# Designing an antibody Fv against a stress-response A/B barrel domain-containing protein

Target sequence: MIRHIVPFRLKHGKGTPEEAGFLAALAKLAEIPGVLNLQVLPQISRKNDFDYGVSMEFASNADYQAYNDHPDHVAFVQGRWLPEVAAFLEIDFILDWGVADTAQPVTINPEG

Starting Fv, with each chain numbered sequentially: VH: DVQLQESGPGLVKPSQSLSLTCTVTGYSITDVNLQNWIRQFPGNKLEWMGYISSSGRTAYNPSLKSRISITRDTSKNQFFLQLNSVTTEDTATYYCAITIGAYEYWGQGTLVTVSA VL: DIVLTQSPTIMSVSPGEKVTLTCSASSSVKFNILYWYQQKPGSSPKVWIYSTSNLASGVPARFSGSGSGTSYSLTISSMEAEDAASYFCLQLSGGSYTFGGGTKLELK

A model of the two together, with the target as the first chain:
């Protein structure tokens, strides 16, 4: 199980029709097969400059790769994401990882 | 400066294959989002033919899907069009185009005539 | 497949007049993604408006774009001689990109 999280900031001003249109279009990615629990949410931490985040989950890496290559995802990235997003960070987690099962240190990147 | 240059034969006989090369300078094609082929017919109608993405995935216009192949050679910074079984209706100016973020770059186009 | 229809094929406009070019889609354009291209004779097409309402770099402020669903438009608030060109709309739908037939805009 993979959780895919992308905090982002738009080029559009807050409260504009352009912002609302982008967020509505982003929410439609939930219709792509294999996308689970898609949420578009405001970002409220004062420790970064992102305004929103999108999160979704995939049952497998194969489902995640199918999403990346899906024609609707490619079209959305090309026609909406790249032109309208000013900044973003891609954060992917493995959900079924057990902390007690590994001796690996967890490193938090203070930049991201 | 990002520049695109189409190259290939300007005359192709019916039933043969059309092969074109797009040479990109000033930017690596491994870093672009989409590498596209577009053609413009003598009546000025534009047709998107297909693309190859940064990951090497292709998408083709359904009207061409049985005849078209788009490939690339990242070591030469080139991508290619092959269109099989051409007819006189494939006579057009062929453009290559790439996208880098919100910017789109086109070649100047090359005329390909299909004639017996 | 979505068919984009642009009418009229040729439009003649006097300097200073308002121009509205239309692009009609046979079904709703996915994600509201509609591009406009300008093409002058002897040149390749150039992106003029991306994602329905966003002007490409260097496009004069007299241009604007709008629309949703099946109906889209490009507007020039006051026609200038340099605006005479062919204009094409493009939609992006599921990896299948479709151009309209174009409108040739002429200075009267």

All structures and outcomes here come from computer prediction, and none is a laboratory measurement.

## 1. VH S55K and VH R57E

Both changes lie in CDR-H2, where VH S55 grazes target D69 and VH R57 packs against it and forms a salt bridge.

Computed binding drops sharply, and no reliable complex emerges. Glutamate probably brings like charges together at D69, though the lysine may also contribute.

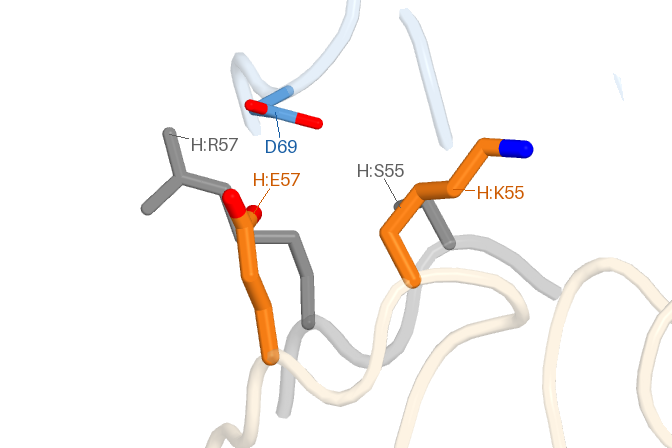
VH S55K and R57E laid onto the earlier pose near target D69, with old side chains gray, new ones orange and target residues blue. Throughout, dashed lines are the polar contacts of just the one model drawn; a bond that most other predictions lack is treated as absent in the text.

## 2. VH T99I and VL G94R

VH T99 in CDR-H3 packs against target Q78 and hydrogen-bonds to it. VL G94 in CDR-L3 brushes target P71 and D72.

The variant badly underperforms in silico, leaving its placement uncertain. Isoleucine lacks threonine's hydrogen-bonding hydroxyl, and arginine may be too large for the glycine's site.

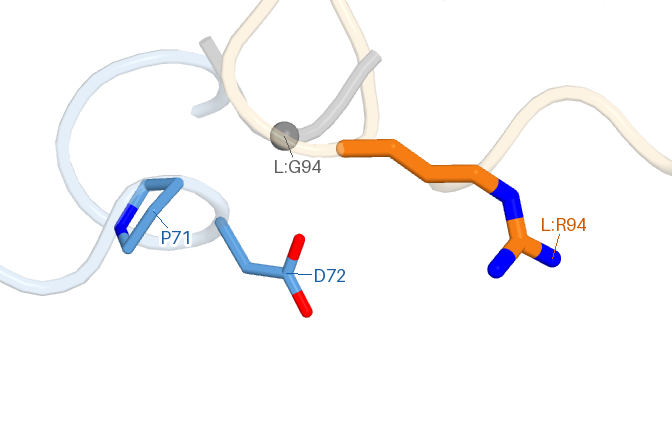
VL G94R beside target P71 and D72.

## 3. VL I33M and VL S53Y

VL I33 in CDR-L1 rests on target G79 and R80, while VL S53 in CDR-L2 has no stable contact.

Predicted binding is greatly reduced, with no dependable pose. Flexible methionine may fit less snugly than branched isoleucine, or tyrosine may crowd its neighbors.

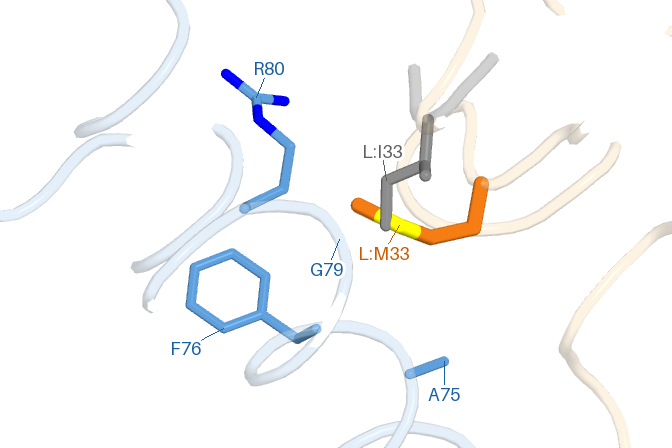
VL I33M with target A75, F76, G79 and R80.

## 4. VH N33D and VL G95D

VH N33 in CDR-H1 lightly touches target Q78 and L82, and VL G95 in CDR-L3 just reaches target P71.

Computed binding goes far down, and the complex cannot be placed with confidence. Such faint contacts explain little, although burying new charges near uncharged residues could be costly.

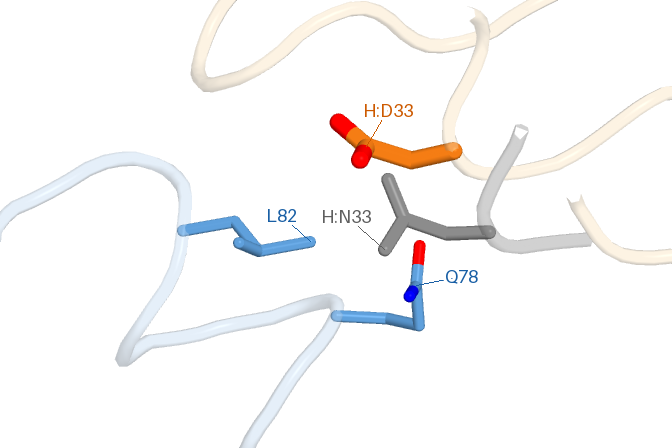
VH N33D near target Q78 and L82.

## 5. VH T99L and VL F31D

VH T99 is a hydrogen-bond partner of target Q78. VL F31 in CDR-L1 packs against target A25, L29, D72 and F76, with a backbone hydrogen bond to R80.

The pair is predicted to diminish binding severely and yields no trustworthy structure. Aspartate is likely a poor match for a largely hydrophobic patch beside acidic D72, and leucine's side chain cannot hydrogen-bond.

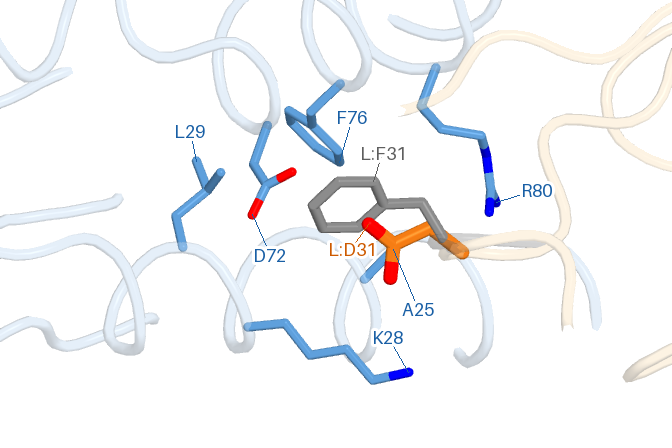
VL F31D among target A25, K28, L29, D72, F76 and R80.

## 6. VH N33T and VH T99V

VH N33 skims target Q78 and L82, while VH T99 hydrogen-bonds to Q78.

Predicted binding falls steeply, and the pose is unresolved. Valine has nearly threonine's shape, which points to the missing hydroxyl, but VH N33T could share the blame.

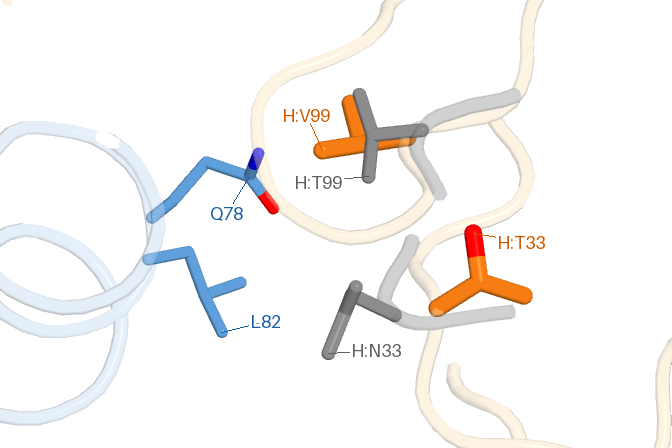
VH N33T and T99V laid onto the earlier pose near target Q78 and L82.

## 7. VH R57I and VL N32D

VH R57 forms the salt bridge with target D69. VL N32 in CDR-L1 grazes target R80.

The variant outperforms the start in silico and becomes the running best. Isoleucine still packs on D69, so this salt bridge appears dispensable. The aspartate makes only slight contact with R80 but may complement its charge. Elsewhere, VL S51 gains a hydrogen bond to target E84.

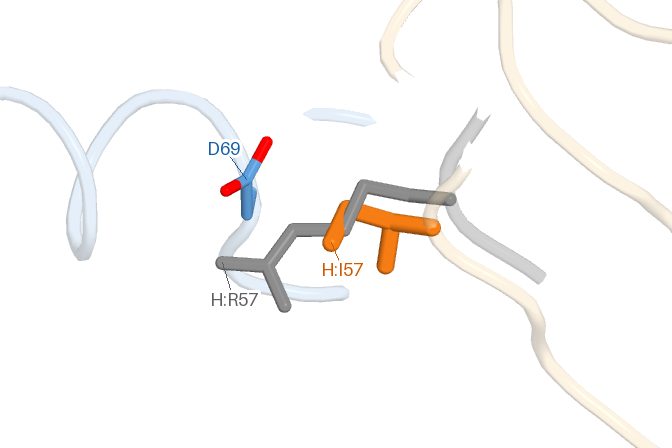
VH R57I beside target D69.

## 8. VH Y51F and VL N54S

VH Y51 in CDR-H2 packs against target V74, and VL N54 in CDR-L2 brushes target H12 and E84.

Computed binding goes down heavily, with no credible pose. Phenylalanine keeps the aromatic ring, and the known contacts do not explain so large a loss.

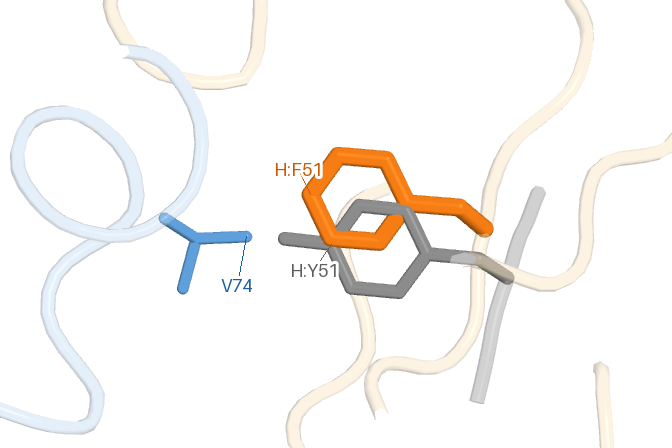
VH Y51F next to target V74.

## 9. VH S55R and VL L92N

In the running best, VH S55 hydrogen-bonds to target D69, and VL L92 in CDR-L3 packs against target Q78.

Predicted binding is improved, and both changes are carried forward. Arginine forms a salt bridge with D69, whereas asparagine only grazes target A75. VL I33 stops packing on A75, and VL S51 loses its bond to E84. The new charge pair plausibly outweighs these losses.

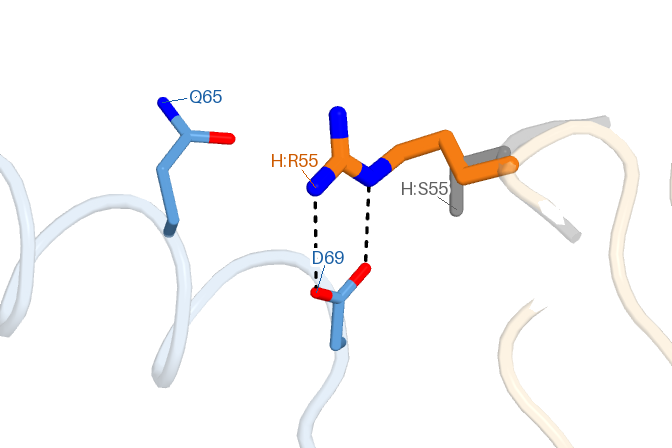
VH S55R with target Q65 and D69.

## 10. VL Y35I and VL N92Y

VL Y35 in CDR-L1 now makes only slight contact with target Q78 and G79, as does VL N92 with target A75.

Computed binding goes up, giving a new running best. Isoleucine has no lasting target contact. The new tyrosine packs on D72 and A75 and hydrogen-bonds to the D72 side chain and the backbone of P71 and D72. VL I33 and S51 recover their lost contacts, while VL G94 loses a backbone bond to D72. A ring with a polar tip seems well suited to this stretch of helix, though either change may help.

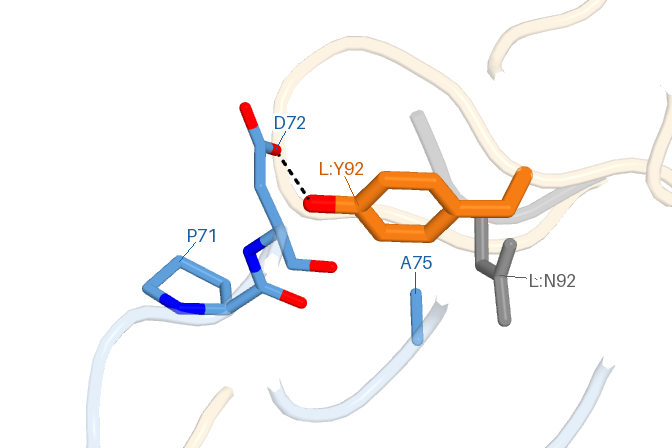
VL N92Y with target P71, D72 and A75.

## 11. VH T99N and VL Y92M

VH T99 hydrogen-bonds to target Q78, and VL Y92 engages target P71, D72 and A75.

This variant underperforms the running best in silico. Asparagine merely packs on Q78, and methionine on A75. VL G94 regains its bond to D72, which apparently cannot offset the hydrogen bonds lost at both sites.

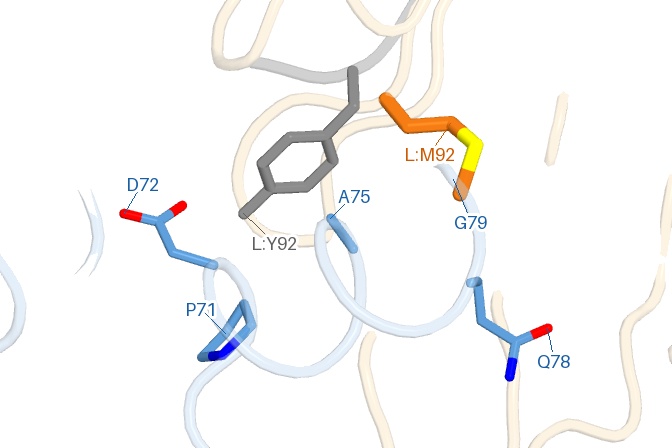
VL Y92M with target P71, D72, A75, Q78 and G79.

## 12. VL D32F and VL Y50V

VL D32 lightly touches target R80, and framework residue VL Y50 packs against target P83.

These changes are predicted to diminish binding. Phenylalanine only skims target A25 and R80, and valine still packs on P83. Losing a negative charge near arginine, or a broad ring against proline, could account for the decline.

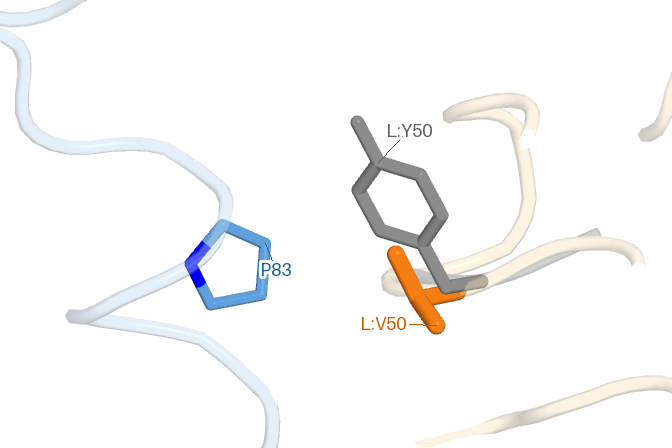
VL Y50V against target P83.

## 13. VL Y92Q and VL Y97S

VL Y92 hydrogen-bonds to target P71 and D72 and packs on D72 and A75. VL Y97, also in CDR-L3, grazes A75.

Predicted binding is strongly reduced. Glutamine just brushes target A75 and G79, and serine has no consistent contact. VH T99 gains packing on Q78 and VL G94 a backbone bond to D72, but removing two rings probably leaves the loop poorly fitted to the helix.

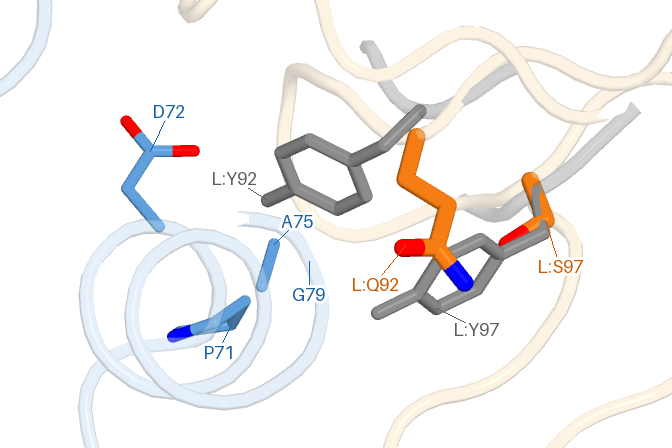
VL Y92Q and Y97S near target P71, D72, A75 and G79.

## 14. VL D32E and VL S51T

VL D32 grazes target R80. VL S51 in CDR-L2 hydrogen-bonds to target E84 and the G79 backbone.

Predicted binding is essentially unchanged, so the running best stays. Glutamate preserves the charge and light contact. Threonine keeps the G79 bond and trades the E84 bond for packing on R80 and E84, apparently an even exchange.

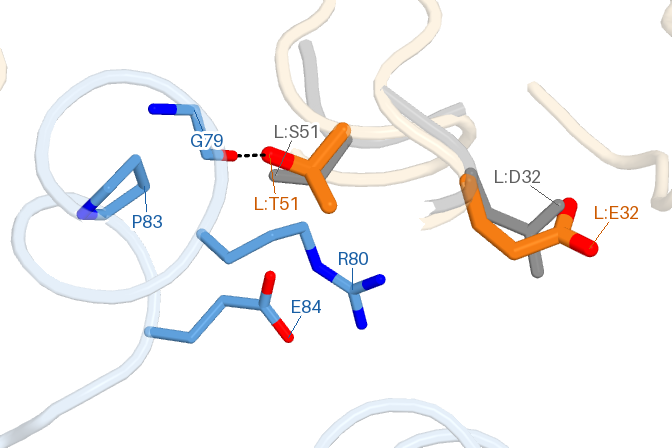
VL S51T and D32E with target G79, R80, P83 and E84.

## 15. VH G101M and VL F31E

VH G101 in CDR-H3 brushes target L82. VL F31 packs against target A25, K28, L29, D72 and F76, and its backbone bonds to R80.

Computed binding goes down steeply. Methionine only grazes Q78 and L82, glutamate retains just faint contacts, and VL I33 stops packing on G79. As in variant 5, an acid seems unable to replace the ring, although neither variant tests this alone.

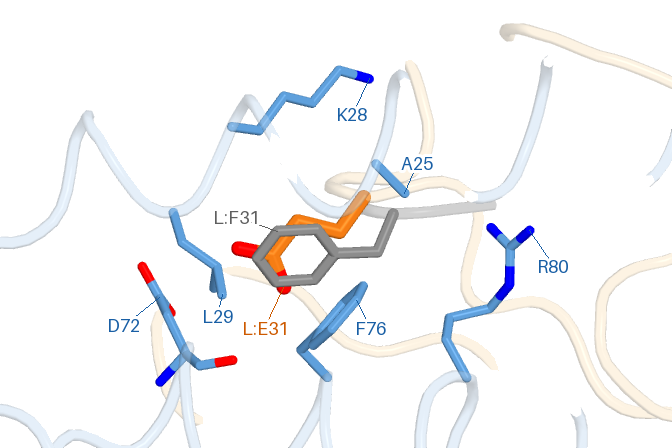
VL F31E among target A25, K28, L29, D72, F76 and R80.

## 16. VH T99Q and VL K30R

VH T99 hydrogen-bonds to target Q78, and VL K30 in CDR-L1 forms a salt bridge with target D72.

The variant performs about as well as the running best in silico and is not carried forward. Glutamine packs on Q78 and bonds to its side chain and backbone, while arginine bridges to both target E31 and D72. The extra contacts bring no net gain, perhaps because long side chains are costly to immobilize.

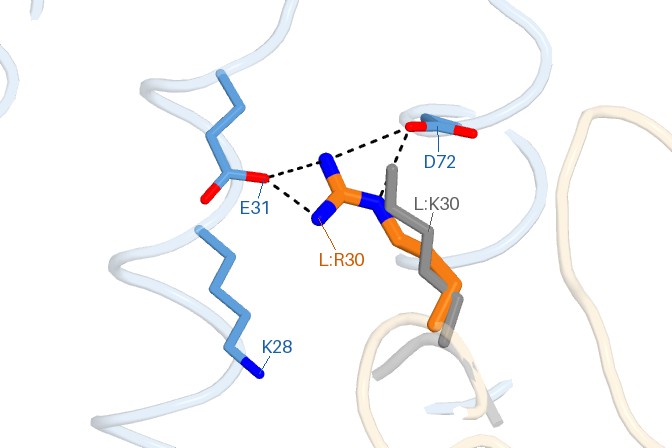
VL K30R with target K28, E31 and D72.

## What the target wants

Variant 10 is the overall best, with a confidently modelled interface and far better predicted binding than the start. It carries VH S55R and R57I, and VL N32D, Y35I and L92Y.

Final Fv: VH: DVQLQESGPGLVKPSQSLSLTCTVTGYSITDVNLQNWIRQFPGNKLEWMGYISSRGITAYNPSLKSRISITRDTSKNQFFLQLNSVTTEDTATYYCAITIGAYEYWGQGTLVTVSA VL: DIVLTQSPTIMSVSPGEKVTLTCSASSSVKFDILIWYQQKPGSSPKVWIYSTSNLASGVPARFSGSGSGTSYSLTISSMEAEDAASYFCLQYSGGSYTFGGGTKLELK

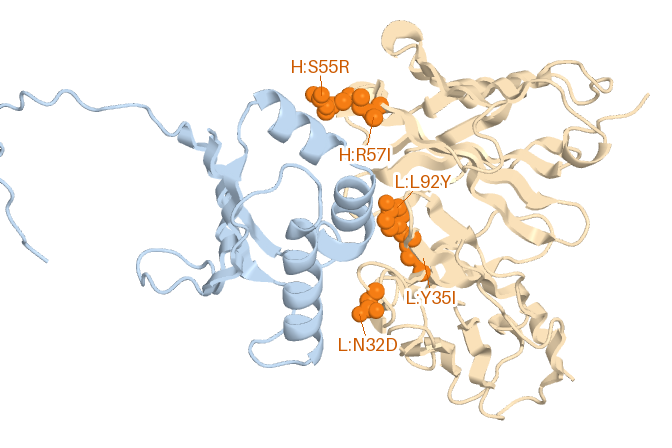
The final complex, with the target pale blue, the binder pale orange and side chains that differ from the start as orange spheres.

Because the changes come in pairs, individual preferences remain inferences. The predictions favor an aromatic ring at VL 31 against target A25, L29 and F76, and tyrosine at VL 92 against target P71, D72 and A75. VH 99 appears to need a hydrogen bond to target Q78, which threonine or glutamine supplies.

The favored charges complement the target: arginine at VH 55 for D69, lysine or arginine at VL 30 for D72, and an acid at VL 32 near R80. Supporting contacts come from VH L34, Y51, I57 and A102, VL I33 and Y50, and a small hydroxyl side chain at VL 51.

The predictions argue against acids at VL 31 or VH 57, purely hydrophobic side chains at VH 99, and loss of the ring at VL 92. They also suggest caution in enlarging the CDR3 glycines.